Q: What surface does the binder cover on this anti-anti-sigma factor from Georgenia?

A: A largely hydrophobic face of helices and loops, edged with charged residues, against which the minibinder lays three helices. Every structure and binding outcome here is a computer prediction, not a measurement.

Q: Here is the target: MAPRTARRTAIISTNPTTPGGHGVPVRKTLADLTDAGSVDLVVHEDRVLMVLSGAVDVVLTRELTDAAHAAVEAGKPVEVDTRGVTFIDSSTVATLAWLASRTDGQLRMIDPPDVVKFVLEVTRVGEIVDLVDDQGNPLPAE

And the starting binder: SNEEREEFEKIIEKFKRDADKDLREIQRRLAEAQKKGDDKAARELKKELRKKLKEIAKAVEEVIKNQ

Co-folded model of the target and the binder:
């Protein structure tokens, strides 16, 4: 099903992180095109939350690195929510590793999907990341 | 701090030129095999994905070690 170019022409890839309804064409959800990724950073009083979703690839590298730098500079505990991630590239793996090392191995990752867990295992980044559920409880190692 | 930021960005820029085309294609094919229930193809593609990720892991270790 994937095109030979291995890319989707994302109608919404110009600016939005997720479709919000504004400026959306008459076409239904663009579900075939909504695998576009997003990076959001939310700074709370006691922590920083980074939310990744969709295909986190080269299109998002600047957003991802900006968010990672901001998270480290905030000087607070950092959580990364990867529940919506469907695809991960090498630069994202490297950024997560960098973030984990800069937080002294205290990076928490919220309920990662199977593809993210597999990547963390093979790259051994999971050794310096705490996996938790959406309640903050530790997830089983297996 | 600015110097550390610039160094990190240089490292990440090198990963943009990594073999991400292969990584993306393997992940795409794996998702298709899983959707079809083609267990044999899925196992082979996971082996390929693991191999690619181990190549990336060497570069990731350098990022961790240098920080």

Is L23Q/I56L likely to strengthen binding?

A: Yes, likely, and this mutant becomes the running best. In binder helix 2, L23 lay against target D89, whereas Q23 hydrogen-bonds to target S90, which may suit that polar spot better. In helix 3, L56 keeps isoleucine's contact with target S90 and also reaches V93 and T123. Either change could be responsible.

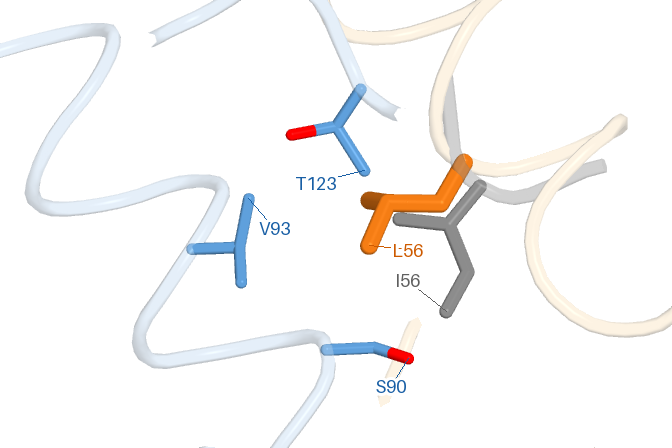
I56L beside target S90, V93 and T123, with the old side chain gray, the new one orange and target residues blue. Throughout, dashed lines are the polar contacts of just the one model drawn; the text goes by what most predictions agree on, which may be fewer bonds.

Q: What is predicted for binding with Q27D/L53F/L56F?

A: Decline, and a steep one, with no reliable bound arrangement. Binder Q27, in helix 2, hydrogen-bonded to the target's I88 backbone, while the helix 3 leucines covered target V93, V119, V122 and T123. Aspartate may be too short, or the rings too bulky.

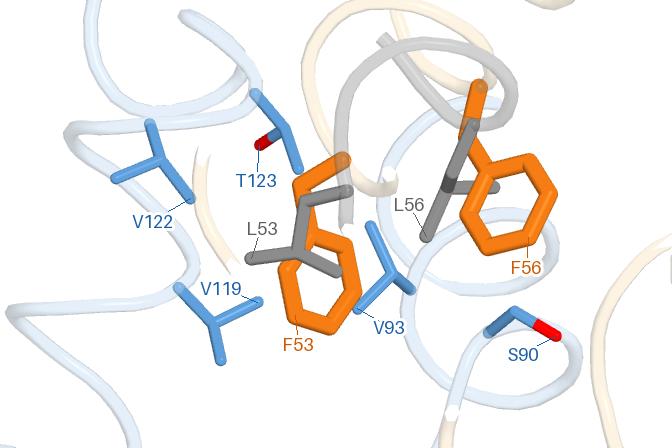
L53F and L56F with target S90, V93, V119, V122 and T123.

Q: What does F8Y/L49A do to the predicted strength of the complex?

A: It weakens it greatly, leaving the binder's placement uncertain. F8 in helix 1 rested on target T65, H69, T95 and W98, and L49 in helix 3 on target F118. Burying a hydroxyl or shrinking the leucine could each be costly.

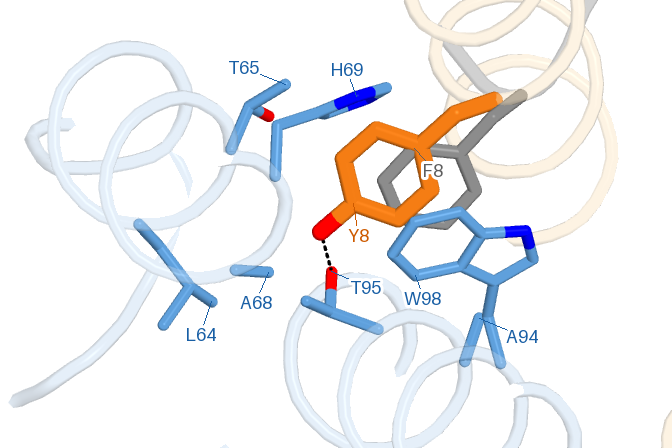
F8Y among target L64, T65, A68, H69, A94, T95 and W98.

Q: Is binding expected to be lost with A57K?

A: No, a gain is predicted, making this the running best. In binder helix 3, alanine touched only target T123, while lysine also lies along R124. Its long hydrocarbon stem probably adds enough packing to offset the like charges.

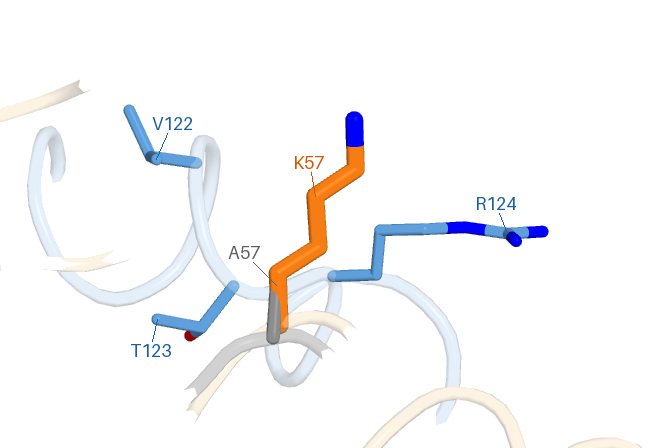
A57K near target V122, T123 and R124.

Q: How does F15A/A31L/I64K change predicted affinity?

A: It probably lowers it. Trimming F15 in helix 1 gives up target S91 and A94, and L31 in helix 2 touches target V115 just as alanine did. In helix 3, K64 trades packing on target R124 and I128 for a salt bridge to E127, beside R124's like charge. Lost hydrophobic contact may be the cost.

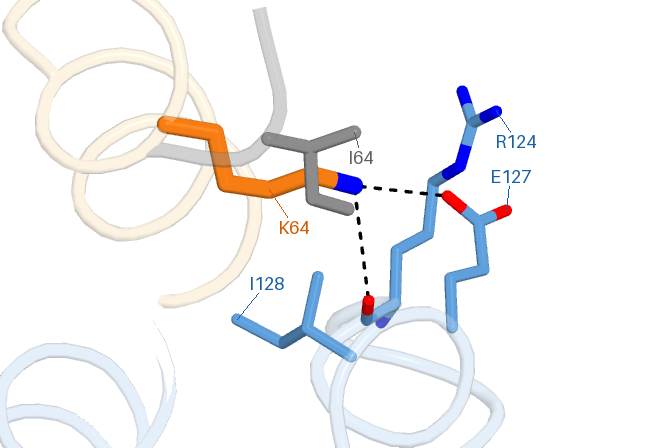
I64K with target R124, E127 and I128.

Q: Is complex formation predicted to be favoured or disfavoured by R24K/I64L?

A: Favoured, so both changes join the running best. In helix 2, K24 keeps the salt bridge to target D57 and packing on F87, but drops the bridge to D35. Binder L64 keeps target R124 and loses I128. These contacts don't explain the gain.

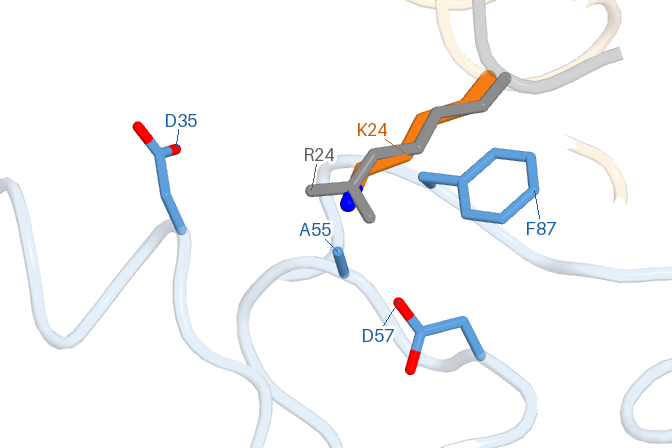
R24K near target D35, A55, D57 and F87.

Q: Is E9A/D20Y likely to strengthen binding?

A: No, it probably weakens it severely. E9 in helix 1 hydrogen-bonded to target W98, which alanine cannot do. Binder loop residue D20 bonded to the target's S90 backbone despite the like charge of nearby D89, whereas tyrosine only grazes target D57. Losing these polar links may matter.

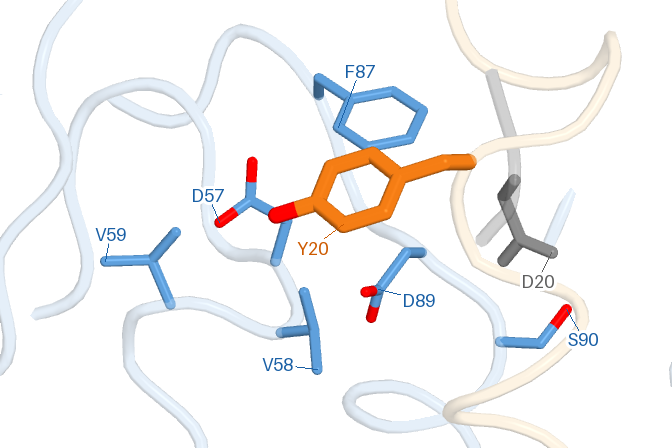
D20Y with target D57, V58, V59, F87, D89 and S90.

Q: What is the prediction for the effect of A31V/L64F on binding?

A: None, so the running best stands. Binder V31 still touches target V115. The binder shifts, and F64 meets target A94, A97 and W98 in place of R124, while binder R5 leaves target W98 and R102. The gains and losses seem to cancel.

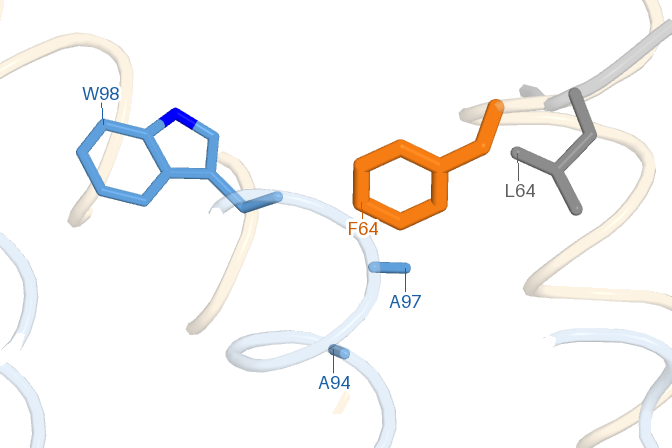
L64F by target A94, A97 and W98, with the old binder laid onto the new pose.

Q: What does R5D/Q27R do to the modelled strength of the complex?

A: It weakens it sharply, and no credible pose emerges. R5 in helix 1 leaned on target W98 and the like-charged R102. Binder Q27 fitted against target F87 and V115 while bonding to the I88 backbone, a niche that arginine might overfill.

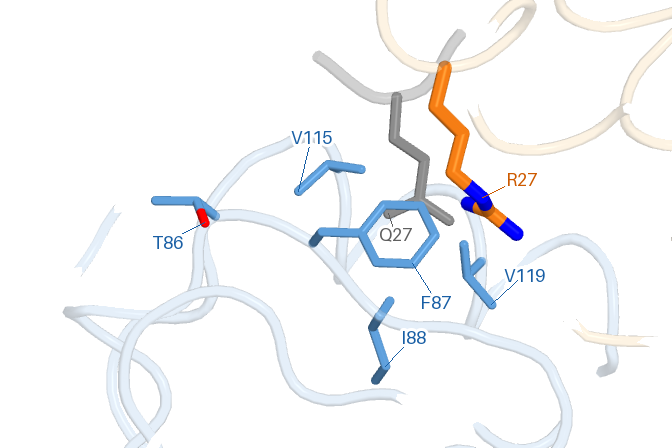
Q27R among target T86, F87, I88, V115 and V119.

Q: Is binding expected to be lost with R50Y?

A: Yes, it is predicted to decline. In helix 3, arginine spanned target F118 and V122, but tyrosine touches only V122. The stiff ring may fit this spot poorly.

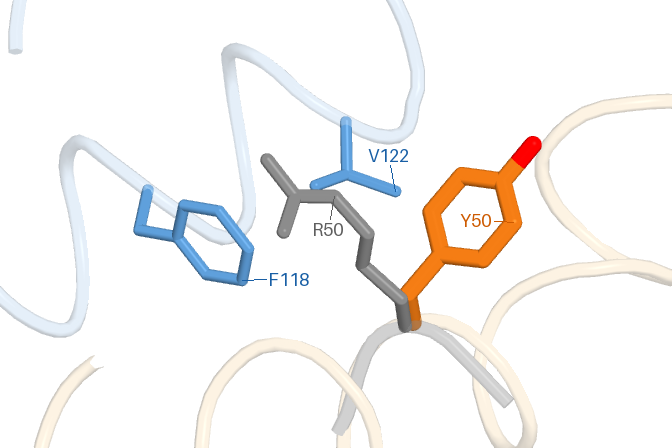
R50Y beside target F118 and V122.

Q: How does R5D/E32D/E61Q change predicted affinity?

A: It probably raises it, and this becomes the running best. Binder D5 hydrogen-bonds to target W98 and replaces repulsion from R102 with a salt bridge, a plausible source of the gain. Position 32 in helix 2 stays off the target, and Q61 in helix 3 still rests on target R124. Since D5 is tolerated here, Q27R looks the likelier cause of the earlier collapse.

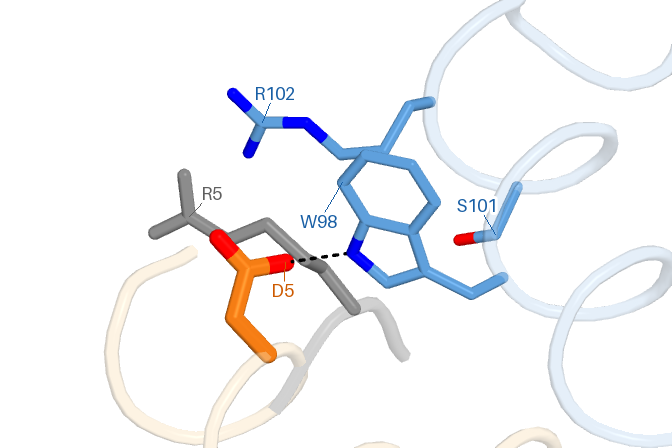
R5D with target W98, S101 and R102.

Q: Is complex formation predicted to be favoured or disfavoured by F8L/D20E/K21R?

A: Strongly disfavoured. Binder F8 sat on target A97 and W98; leucine keeps W98 but moves toward T65, H69 and T95, and binder D5 loses W98. Binder E20 gains hydrogen bonds to target S90, and position 21 in helix 2 stays clear of the target. Displacement of helix 1 may outweigh the new bonds.

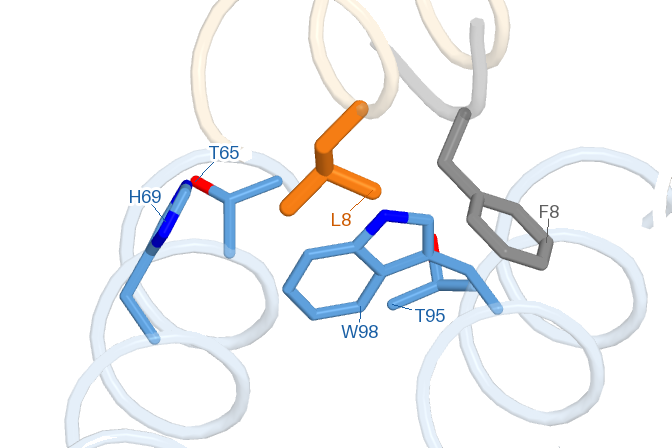
F8L by target T65, H69, T95 and W98, with the old binder laid onto the new pose.

Q: Is S1Q/I11P likely to strengthen binding?

A: No, it probably weakens it a great deal. The binder's first residue has no lasting target contact either way. P11 loses isoleucine's packing on target A94, the pose shifts, and binder D5 leaves target W98. Proline probably disrupts helix 1.

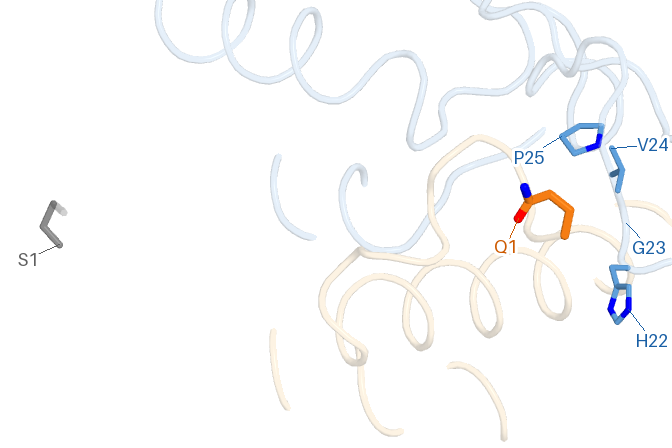
S1Q near target H22, G23, V24 and P25, with the old binder laid onto the new pose.

Q: What is predicted for binding with Q34R/R50Y/L64D?

A: Decline, a large one, without a trustworthy pose. Q34 in helix 2 touched target D114 and bonded to the V115 backbone, and binder L64 lay on target I128, an unpromising neighbour for aspartate. R50Y already hurt alone, and the other changes may compound it.

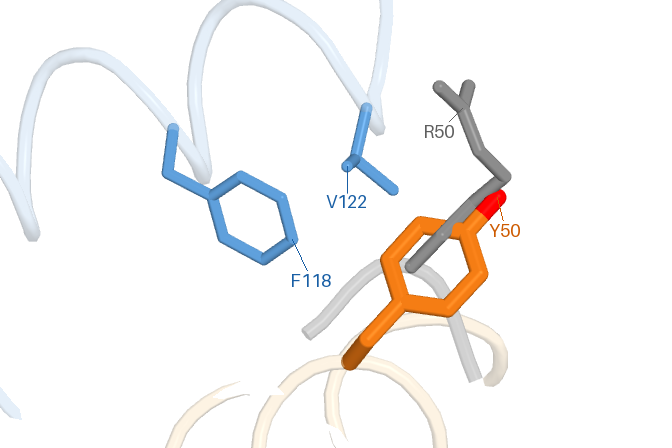
R50Y with target F118 and V122.

Q: What does F8K/F15H/Q34H do to the predicted strength of the complex?

A: It weakens it greatly. Binder F8 and F15 covered target A97, W98, S90 and S91, but neither replacement holds on. Binder H34 keeps target D114 without the backbone bond to V115. Polar side chains seem poor substitutes for helix 1's phenylalanines.

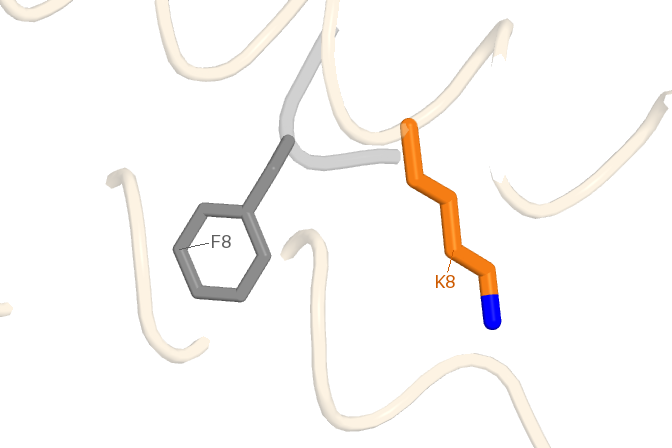
F8K, with the old binder laid onto the new pose and no target residue close enough to draw.

Q: Is binding expected to be lost with I12F/K16E/E25Q?

A: Yes, a large decline is predicted. In helix 1, F12 keeps isoleucine's contacts with target A94 and T95, but E16 only brushes target V58, where lysine lay on V58 and T61. Position 25 in helix 2 stays off the target. Extra bulk or the charge reversal could be responsible.

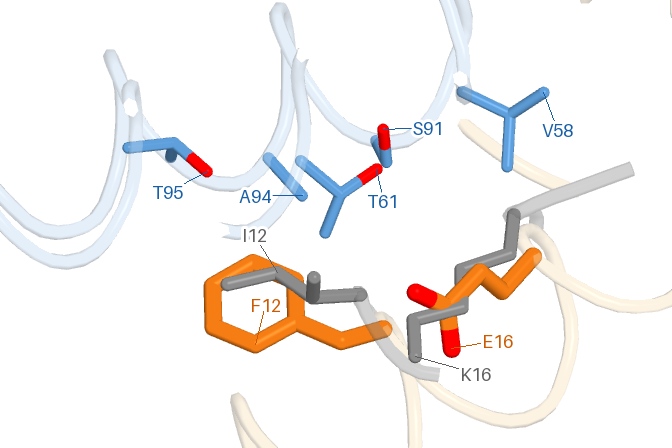
I12F and K16E with target V58, T61, S91, A94 and T95.

Q: How does K21D/R50A/V60I change predicted affinity?

A: It probably raises it, giving a new running best. In helix 3, V60 hardly reached target A97 and V125, whereas isoleucine packs against both and V93, plausibly filling a gap. Binder position 21 remains out of contact. Binder A50 keeps target V122 and loses F118, as tyrosine did, so that loss alone may not explain R50Y.

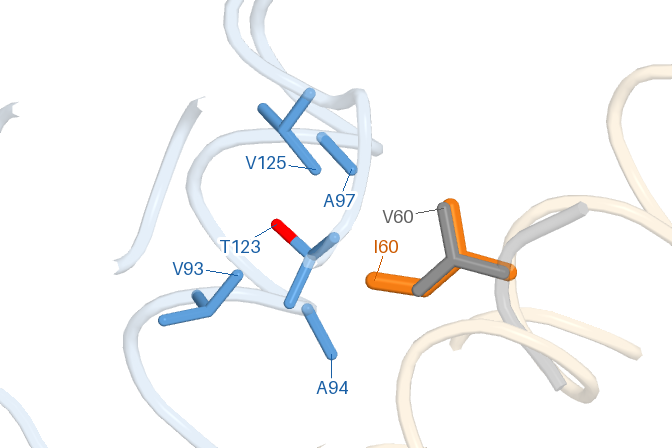
V60I among target V93, A94, A97, T123 and V125.

Q: Which design is best overall?

A: That last mutant, predicted to bind far better than the start, with a confidently modelled interface: SNEEDEEFEKIIEKFKRDADDDQKEIQRRLADAQKKGDDKAARELKKELAKKLKELKKAIQEVLKNQ

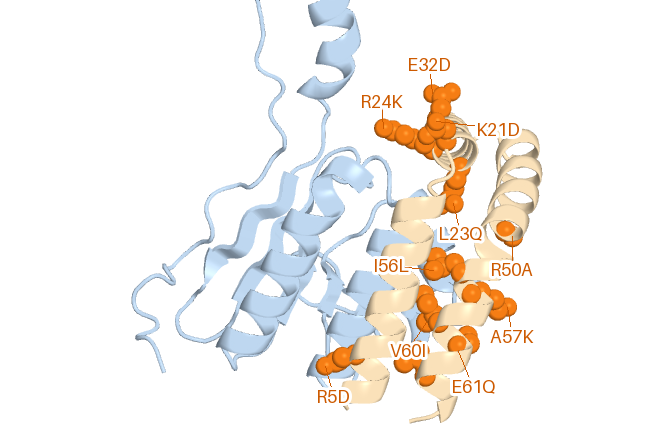
The final complex, with the target pale blue, the binder pale orange and side chains that differ from the start as orange spheres.

Q: What does this target want from a binder?

A: The predictions favour aliphatic side chains along helix 3: L49 on target F118, L53 and L56 across target V93 to T123, and I60 by target V125, with K57's long stem along target R124. In helix 1 they favour keeping F8, I11, I12 and F15 over the target's S90 to W98 stretch.

Around that core, they favour matched polar groups: binder D5 by target R102, K24 by target D57, and glutamines at 23, 27 and 34 bonding to target S90 and the I88 and V115 backbones.

They disfavour tyrosine at binder position 50 and, less certainly because the changes came in groups, proline in helix 1, replacing its phenylalanines, rings at 53 and 56, and charges at 27 or 64.